# Designing an Antibody Fv Against SsgA, One Variant at a Time

The target is SsgA, a sporulation and cell division protein from Streptomyces.

Target sequence: MGRGDQATVRVDTVAALDVSDAWVALVAVDLVYRSRDPLAVEMVLRAPGEEGISWTFAWEVLAQGQVEPTGEGDVRVRPSWGSTGIRCVEVALGPFPTVCVRLPEQDVVSFVNALRARVHGDLRQVAEALDCELAVIMADA

The starting binder is an antibody Fv, with a heavy and a light chain, each numbered sequentially from its own first residue.

Starting design: VH: EVKLVESGEGLVKPGGSLKLSCAASGFTSRKSVMSWVRQTPEKRLDWVAYIIGDGSIIYYADTVKGRFTISRDNARNTLYLQMSSLKSEDTAMYYCTRLSFATPGDGFDVWGTGTTVTVSS VL: DIVMTQSQKFMSTSVGDRVSVTCKASQNIRNAVAWYQQKSGQSPKVVIYSASYRYSGVPDRFTGSGSGTDFTLTISNVQSEDLAEYFCHQYVLLPQTFGGGTKLEIK

Predicted starting complex, target first:
């Protein structure tokens, strides 16, 4: 991993993982966005004493999913309410076996708001870099 | 310095109510997993409740579910435990704790000084 | 619930000895075990996490070992300040559970 793999936006949190019908585990979750990959987010899940497992998916799945059920392949996101009346964000991972993780709403909202402020600008910078490369190639022709 | 200080000790009769407080200093408790753990007179440690993030995710031990409510006041950096329908088996020293999953290590890495709840007829 | 069993409630030892406190889990919990020391009149303090890693400031005479279901806290060269009750704790599944404690006494 080079210096270009540094997170541009990072939110670290703790989530509730459903393990079976009767069991819940607490897991660490990192939400990561990198400006050089402006269409994607990475969610890293770490059980106690374990290395993280990474899921990469489109940022819109998280942005839309925090307000209404939204899915992309093996990643589905929806809002959920507990007995407290305070929302959390549920993330369902994988087609089999499906793992369900509940994240504090405020952490997801903060992450998405930070992304929303950056995504279009980062996309423009990537597009401009590609246009410059194409212009150099075309000038050599 | 990271500190947790409980208050609200009391002697109550069965069926009574009591509210415990835990003042946090040296860290932002809202960003941490906060918990109540109790120690019975027999020295057994029992987890009571977790509150995660902004309070959107809360878990209770089965023995207290429906009777206890964990909550937080972000402005005061304070954790609460509202106890009702108290039973003699709720008699314990109640500790406010921080649960860690990273630095400095896993587990209950910060414990308060404890506050005593006695339920007796 | 995962039951954590510390089969010995009391253990006696002498300064300079080696003592081992054991803890057995009712199911495989890998290495998700912490050990706590509680001196009389004080709150518990975490000394070991992930079965074998010492918390900062814990003397290296404290070592943790084991995985799966069988775990051990070993204190080498026991000192008088090690007089305490020791608890194991699993943190893989809710409800997180503690062992019943082992009280270490110095002869």
């Amino acid at each position: 991993m080079g210096r270009g793999d540094q997170a541009t936006v990072r939110v670290d949190t703790v989530a509730a993982l459903d393990v079976s019908d009767a069991w819940v585990a607490l897991v660490a979750v990192d939400l990561v966005y990198r400006s050089r990959d402006p269409l994607a987010v990475e969610m890293v899940l770490r059980a106690p004493g374990e290395e993280g497992i990474s899921w990469t998916f489109a940022w819109e799945v998280l942005a839309q999913g925090q307000v209404e059920p939204t899915g992309e392949g093996d990643v589905r996101v929806r809002p959920s309410w507990g007995s407290t009346g305070i929302r959390c964000v549920e993330v369902a991972l994988g087609p089999f076996p499906t793992v369900c993780v509940r994240l504090p709403e405020q952490d997801v909202v903060s992450f998405v708001n930070a992304l929303r402020a950056r995504v279009h600008g980062d996309l423009r910078q990537v597009a401009e870099a590609l246009d410059c490369e194409l212009a150099v190639i075309m000038a050599d022709a | 310095e990271v500190k947790l200080v409980e208050s609200g000790e009391g002697l109550v009769k069965p069926g009574g109510s009591l509210k415990l407080s835990c003042a946090a200093s040296g860290f932002t408790s809202r960003k941490s997993v906060m918990s109540w753990v109790r120690q019975t007179p027999e020295k057994r440690l029992d987890w009571v409740a977790y509150i995660i993030g902004d309070g959107s995710i809360i878990y209770y031990a089965d023995t207290v579910k429906g009777r206890f409510t964990i909550s937080r006041d972000n402005a005061r950096n304070t954790l609460y435990l509202q106890m009702s329908s108290l039973k003699s088996e709720d008699t314990a020293m109640y500790y406010c704790t921080r649960l860690s999953f990273a630095t400095p290590g896993d587990g209950f890495d910060v414990w308060g000084t404890g506050t005593t709840v006695t339920v007796s007829s | 619930d995962i039951v954590m069993t510390q089969s010995q409630k009391f253990m006696s030892t002498s300064v300079g000895d080696r003592v081992s406190v054991t803890c057995k889990a009712s199911q495989n919990i890998r290495n998700a075990v912490a050990w706590y020391q509680q001196k009389s009149g004080q709150s518990p303090k975490v000394v070991i996490y992930s079965a074998s890693y010492r918390y900062s400031g814990v003397p290296d005479r404290f070592t943790g070992s084991g995985s799966g279901t069988d775990f051990t806290l070993t204190i080498s060269n026991v000192q008088s300040e090690d007089l305490a009750e020791y608890f194991c704790h699993q943190y893989v599944l809710l409800p997180q559970t503690f062992g019943g404690g082992t009280k270490l006494e110095i002869k």

Every structure and every verdict on binding below comes from computation; nothing here has been measured at the bench.

## 1. Heavy I52V/D106T

Heavy I52 sits in CDR-H2 and rests against the target's V14. Heavy D106, in CDR-H3, only grazes the target's P48 and G49. This variant trims the isoleucine to valine and swaps the aspartate for threonine.

If the starting binder is edited this way, it is predicted to bind the target less strongly, so the start remains the best design so far. V52 still reaches V14, while T106 has no lasting contact. Elsewhere, heavy T103 gains a hydrogen bond to the target's R46, but heavy I57 no longer packs on R102. Valine's smaller greasy surface may contribute to the loss, though the two swaps can't be separated.

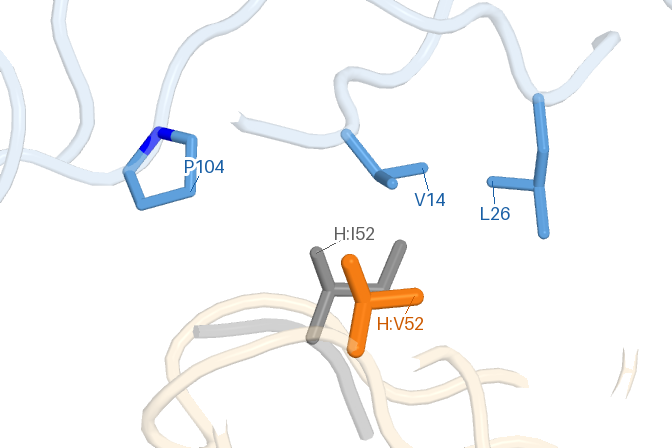
Heavy I52V, with the old side chain in gray, the new one in orange and the target's V14, L26 and P104 in blue. The close-ups each come from a single predicted structure, whose polar contacts are dashed; the discussion ignores those that don't recur across predictions.

## 2. Light R30H/V92I/L93D

Three light-chain swaps come together here. R30, in CDR-L1, forms a salt bridge with the target's E50. In CDR-L3, V92 lies at the margin of A25, and L93 packs on V19 and W23.

The variant is built from the best design so far and is predicted to be by far the weaker binder; it is set aside. H30 has no steady contact, so the salt bridge is gone. I92 sits much as V92 did. D93 keeps W23, loses V19, and its side chain hydrogen-bonds to the backbone of V24. Heavy R30 also picks up a salt bridge with the target's D107. Losing the charge pair with E50 is a plausible cost, but the combination doesn't prove it.

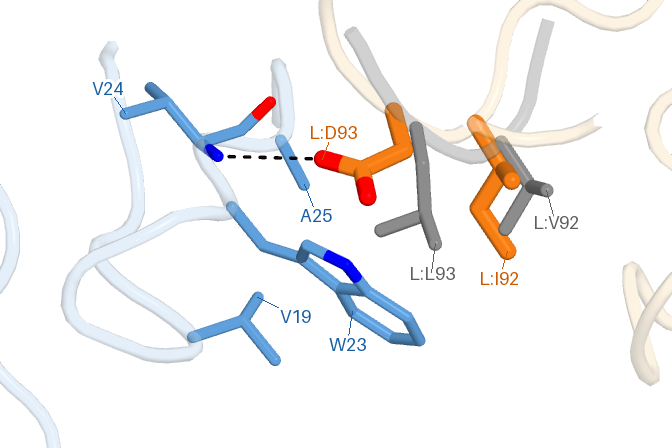
Light L93D and V92I beside the target's V19, W23, V24 and A25.

## 3. Light V92F/L93R

The same two CDR-L3 positions change again. V92, still marginal against A25, becomes a larger aromatic residue, and L93, packed on V19 and W23, becomes a positively charged one.

Scored against the target, the variant shows a predicted gain in affinity. It becomes the best design so far, and both swaps carry forward. The contacts don't explain why: F92 is as marginal against A25 as valine was, R93 keeps W23 but gives up V19, and light I2 loses its own contact with W23. Arginine's long side chain can still lie along an aromatic ring, which at least fits R93 staying on W23.

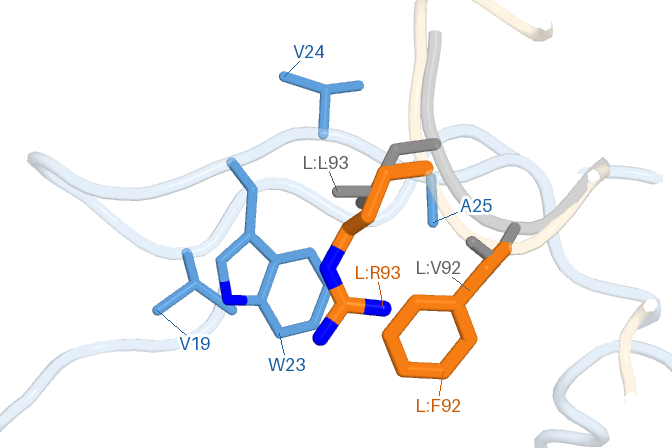
Light L93R and V92F beside the target's V19, W23, V24 and A25.

## 4. Heavy I57L/T103R/D106Y

Heavy I57, in CDR-H2, packs on the target's R102, L103 and P104. Heavy T103 and D106, both in CDR-H3, have no steady contact in the current best. The swaps bring in leucine, arginine and tyrosine.

With these edits the binder is predicted to bind less strongly, and the best design so far stands. L57 touches C88, R102 and P104 but not L103. R103 finds no steady partner, Y106 packs on P48, and heavy I52 adds L26. Against those gains, heavy Y59 loses its hydrogen bond to R102. That lost polar contact may matter, but three swaps share the result.

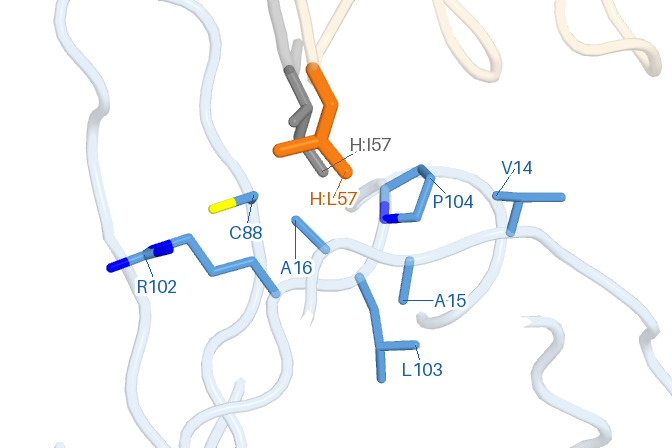
Heavy I57L near the target's V14, A15, A16, C88, R102, L103 and P104.

## 5. Heavy I58A/T103R with light L94N

Heavy I58, in CDR-H2, packs on the target's T84. Heavy T103 is again without a steady contact. Light L94, in CDR-L3, pairs backbone to backbone with V24 and packs on V24 and L26. They become alanine, arginine and asparagine.

This variant, built from the best design so far, is predicted to be the stronger binder. All three swaps carry forward. A58 gives up the packing on T84, but its backbone hydrogen-bonds to S83. N94 keeps the backbone pairing and its packing on V24, losing only L26. R103 still has no steady contact. Around them, heavy V33 gains L26, and heavy I52 and D54 gain P104, while I57 loses L103 and P104 and F101 loses V14. With gains and losses so mixed, the contacts don't single out a cause.

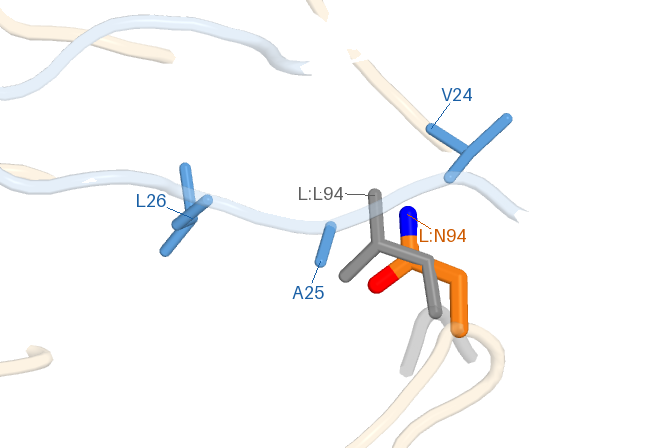
Light L94N beside the target's V24, A25 and L26.

## 6. Heavy I57L with light Y91N

Heavy I57 now packs on the target's A16 and R102. Light Y91, in CDR-L3, lays its aromatic side chain on P48. This variant tries leucine at the first position and asparagine at the second.

The prediction is a loss in affinity, and neither swap is kept. L57 holds R102 but trades A16 for G82. N91 comes only marginally near P48. Heavy F101 swaps A47 for V14, heavy P104 gains the target's R46 and A47, and heavy L99 loses L26. Small, polar asparagine is a poor replacement for an aromatic ring against proline, which may be part of the cost.

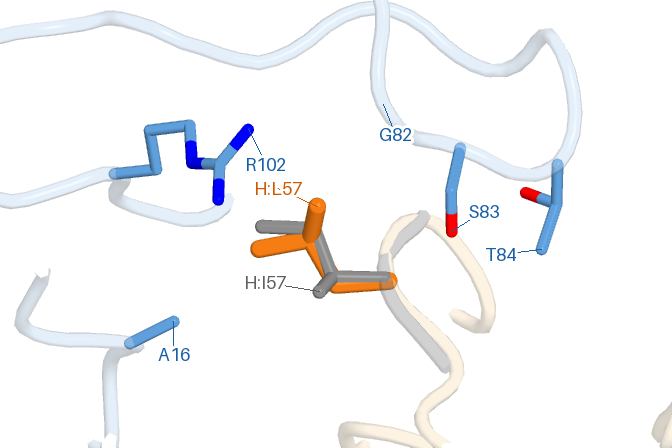
Heavy I57L near the target's A16, G82, S83, T84 and R102.

## 7. Heavy D106Y

This is a single swap in CDR-H3, where heavy D106 has no steady contact with the target.

Edited this way, the binder is predicted to bind just as strongly as before, so the best design so far keeps its aspartate. Y106 makes only slight contact with the target's R46. Heavy F101 exchanges A47 for V14, and light F92 gains packing on W23 plus a backbone hydrogen bond to it. The new tyrosine itself adds little, which fits a flat result.

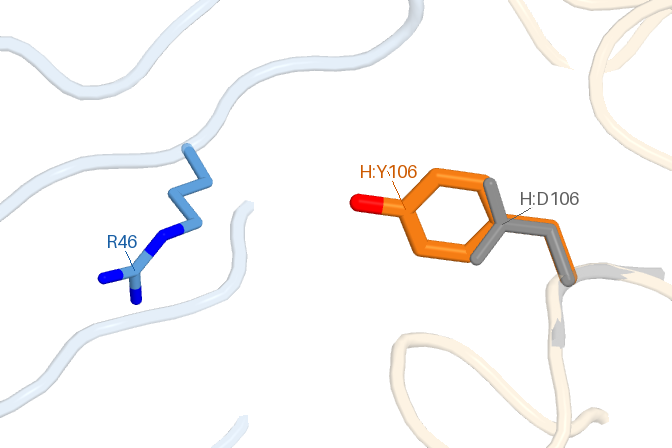
Heavy D106Y beside the target's R46.

## 8. Heavy G55K

Heavy G55 lies in CDR-H2 and has no side chain; its backbone hydrogen-bonds to the target's T84. The swap puts a long, positively charged lysine there.

The variant is predicted to be much the weaker binder, and glycine stays. The backbone hydrogen bond to T84 survives, and heavy I57 gains G82. But heavy I52 loses P104, heavy F101 loses A47 and light R30 loses its packing on G49. The lysine side chain shows no new partner of its own, so a likely reading is that its bulk and charge cost more than they return.

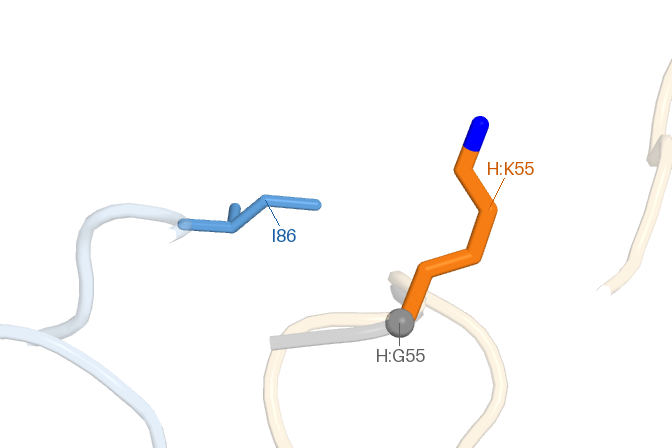
Heavy G55K beside the target's I86.

## 9. Light N31S/A32L

Both residues are in CDR-L1. Light N31 lies at the edge of the target's G49, and A32 packs on P48. One swap shortens a polar side chain; the other enlarges a small nonpolar one.

Scored against the target, the variant shows a large predicted loss in affinity, and the best design so far is unchanged. S31 has no steady contact, while L32 still packs on P48. The heavy chain shifts: F101 gains V14, but I52 loses P104, Y59 loses V24 and L99 loses L26. Leucine's extra size may disturb the fit, though N31S changes alongside it.

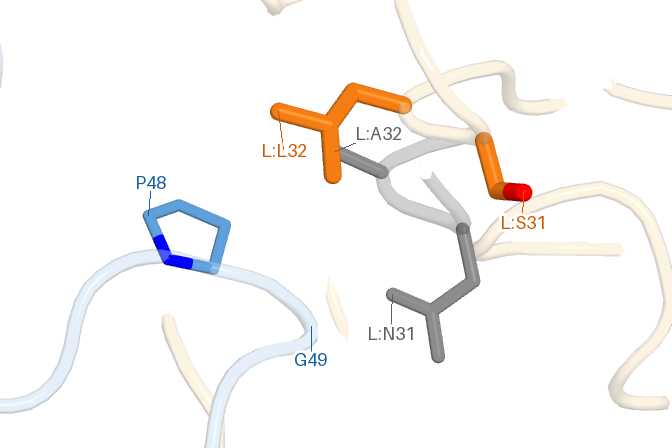
Light A32L and N31S beside the target's P48 and G49.

## 10. Heavy V33L/Y50W/D54V

Heavy V33, in CDR-H1, packs on the target's V14 and L26. In CDR-H2, Y50 packs on L26 and D54 on P104. All three change at once, two of them to larger side chains.

This binder is predicted to bind far less strongly, and none of the swaps is adopted. The model doesn't settle on a trustworthy placement against the target, so there are no new contacts to interpret. Extra bulk at 33 and 50 could be crowding a close-packed area, but that is only a guess.

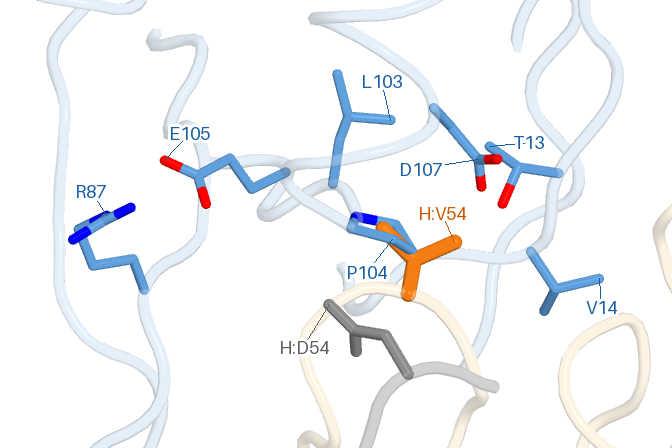
Heavy D54V, with the variant laid onto the earlier design's pose, near the target's T13, V14, R87, L103, P104, E105 and D107.

## 11. Heavy Y50R/S56Q with light R30K

Heavy Y50 packs on the target's L26. Heavy S56, also in CDR-H2, makes backbone hydrogen bonds with S83 and T84 and packs on I86. Light R30 packs on G49 and E50 and forms a salt bridge with E50.

Built from the best design so far, this variant is predicted to be far the weaker binder and goes no further. Again the modelled placement is too uncertain to read contacts from. Setting a charged arginine against greasy L26 is a plausible problem; R30K at least preserves the positive charge.

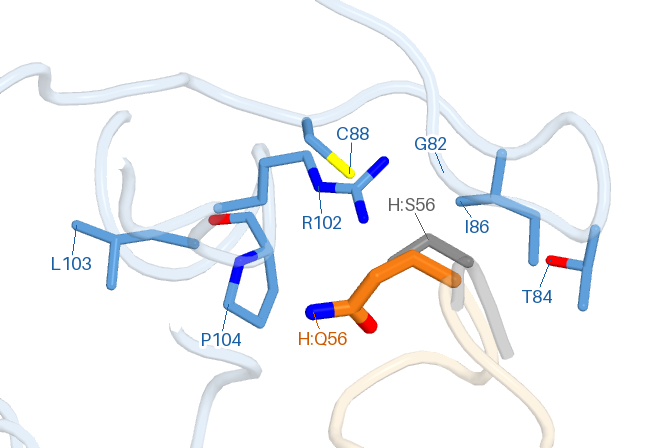
Heavy S56Q near the target's G82, T84, I86, C88, R102, L103 and P104.

## 12. Heavy R30S

Heavy R30, in CDR-H1, has only slight contact with the target's Q106. Serine replaces it with something shorter and uncharged.

The prediction is a gain in affinity. The variant becomes the best design so far, and S30 carries forward. S30 itself touches nothing steadily. Heavy F101 trades A47 for V14, and heavy R103, added earlier, now packs on D12, with the similarly charged R10 close by. An arginine settling near an acidic residue is a reasonable source of benefit, though the contacts don't show how position 30 brings it about.

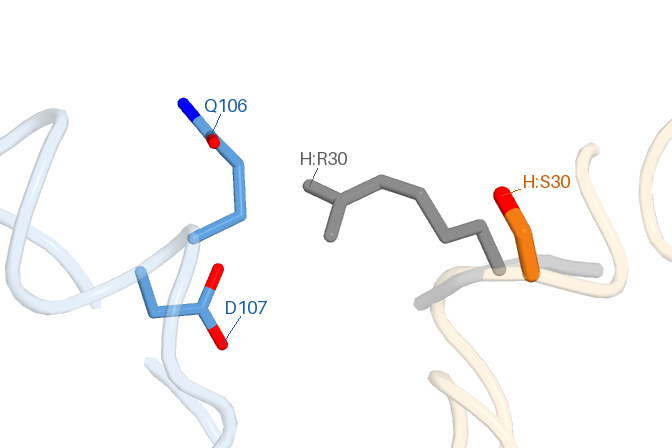
Heavy R30S beside the target's Q106 and D107.

## 13. Heavy S56T with light R93L

Heavy S56 keeps its backbone hydrogen bonds with the target's S83 and T84 and its packing on I86. Light R93 packs on W23, and its side chain hydrogen-bonds to the backbone of A22. The swaps are threonine and a return to the starting leucine.

With both edits, the binder is predicted to bind much less strongly, so serine and arginine remain. T56 preserves every contact of S56. L93 packs on V19 and W23 but cannot make arginine's side-chain hydrogen bond. Heavy R103 also loses its packing on D12, heavy I52 moves from P104 to L26, and light F92 loses its backbone hydrogen bond to W23. The lost polar contact at 93 is the likelier cost.

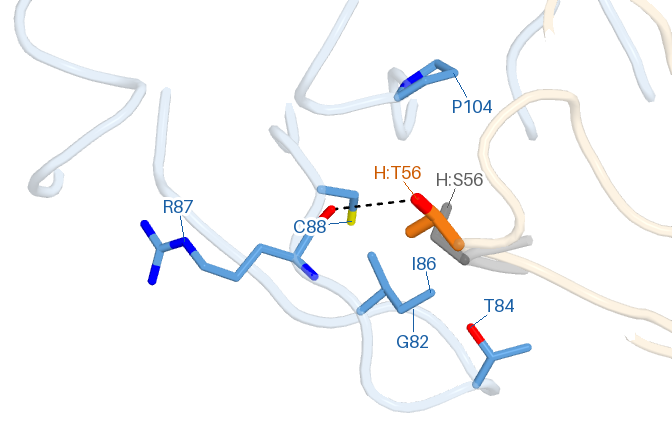
Heavy S56T near the target's G82, T84, I86, R87, C88 and P104.

## 14. Heavy V33L/Y50V/A58G

Heavy V33 packs on the target's V14 and L26, Y50 packs on L26, and the backbone of A58 hydrogen-bonds to S83. This variant enlarges the first side chain and shrinks the other two.

It is predicted to be far the weaker binder, and the best design so far holds. Yet all three positions keep their listed contacts, and heavy Y59 even gains L26. The losses are in CDR-H3: L99 leaves L26, and R103 loses both its packing on D12 and its salt bridge with it. Losing tyrosine's aromatic surface at 50 may also hurt, but the contacts don't fully explain so large a drop.

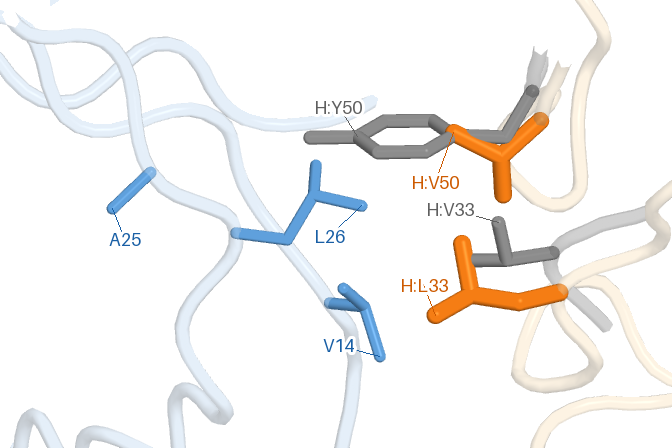
Heavy V33L and Y50V beside the target's V14, A25 and L26.

## 15. Heavy R103N with light N31T

Heavy R103, in CDR-H3, forms salt bridges with the target's D12 and D30, despite having R10 and R46 nearby. Light N31 is marginal against G49. They become asparagine and threonine.

Scored against the target, the variant shows a predicted loss in affinity, and neither swap is kept. N103 only skims R46, and T31 is as marginal as N31 was. Heavy K31 gains a salt bridge with D107, while heavy L99 loses L26. Neutral asparagine cannot replace arginine's charge pairing with two acids, the likeliest reason for the drop.

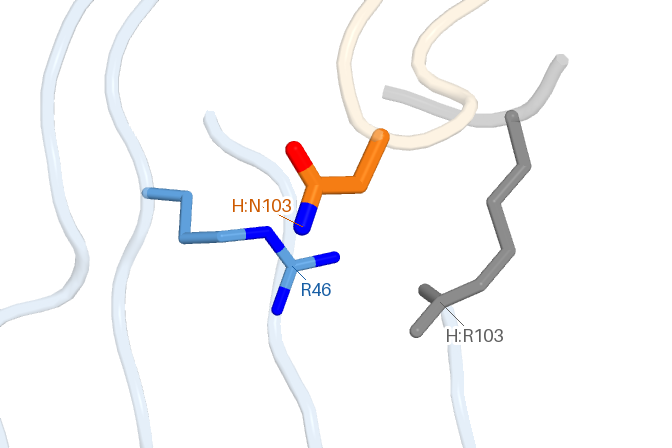
Heavy R103N beside the target's R46, with the old binder laid onto the new pose.

## The best design overall

The best design is the one reached with heavy R30S. It also carries heavy I58A and T103R, and light V92F, L93R and L94N. It is predicted to bind far more strongly than the start, in a confidently modelled pose.

Final design: VH: EVKLVESGEGLVKPGGSLKLSCAASGFTSSKSVMSWVRQTPEKRLDWVAYIIGDGSIAYYADTVKGRFTISRDNARNTLYLQMSSLKSEDTAMYYCTRLSFARPGDGFDVWGTGTTVTVSS VL: DIVMTQSQKFMSTSVGDRVSVTCKASQNIRNAVAWYQQKSGQSPKVVIYSASYRYSGVPDRFTGSGSGTDFTLTISNVQSEDLAEYFCHQYFRNPQTFGGGTKLEIK

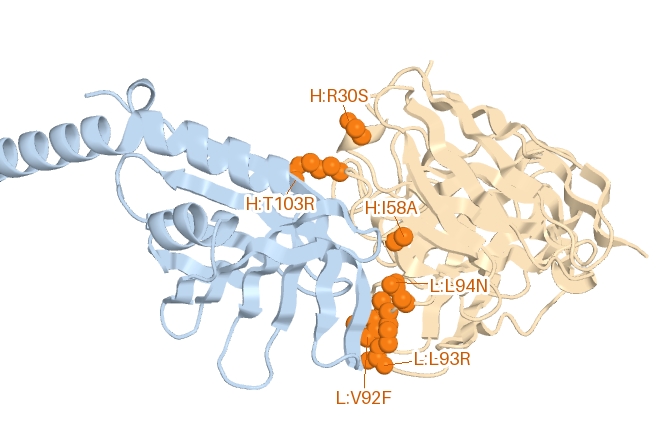
The whole final complex, with the target in pale blue, the binder in pale orange and the side chains that differ from the start as orange spheres.

## What SsgA wants from a binder

The predictions favor a nonpolar, well-fitted heavy-chain center. V33, Y50, L99 and F101 gather around the target's V14 and L26, and both variants with V33L and a changed Y50 fall far behind, though never as single swaps. I57 looks better as isoleucine: leucine appears in two weaker variants, each time with other changes. Glycine at 55 has the clearest support, since lysine alone is very costly. At 58, small alanine is compatible with a backbone hydrogen bond to S83.

Charge pays where it finds a partner. Heavy R103 suits the acidic D12 and D30, and light R30 suits E50. Heavy R30 had no such steady partner, and serine alone does better. Heavy 106 seems tolerant, with aspartate and tyrosine about equal when only that residue changes.

On the light chain, the predictions favor an aromatic residue at 91 against P48, small alanine at 32, and arginine at 93, which can reach W23 and the backbone of A22. F92 and N94 belong to improved combinations, so their separate worth is unknown. What to avoid, then, is unpartnered charge, extra bulk in the packed center, and the loss of an arginine that already has its acid.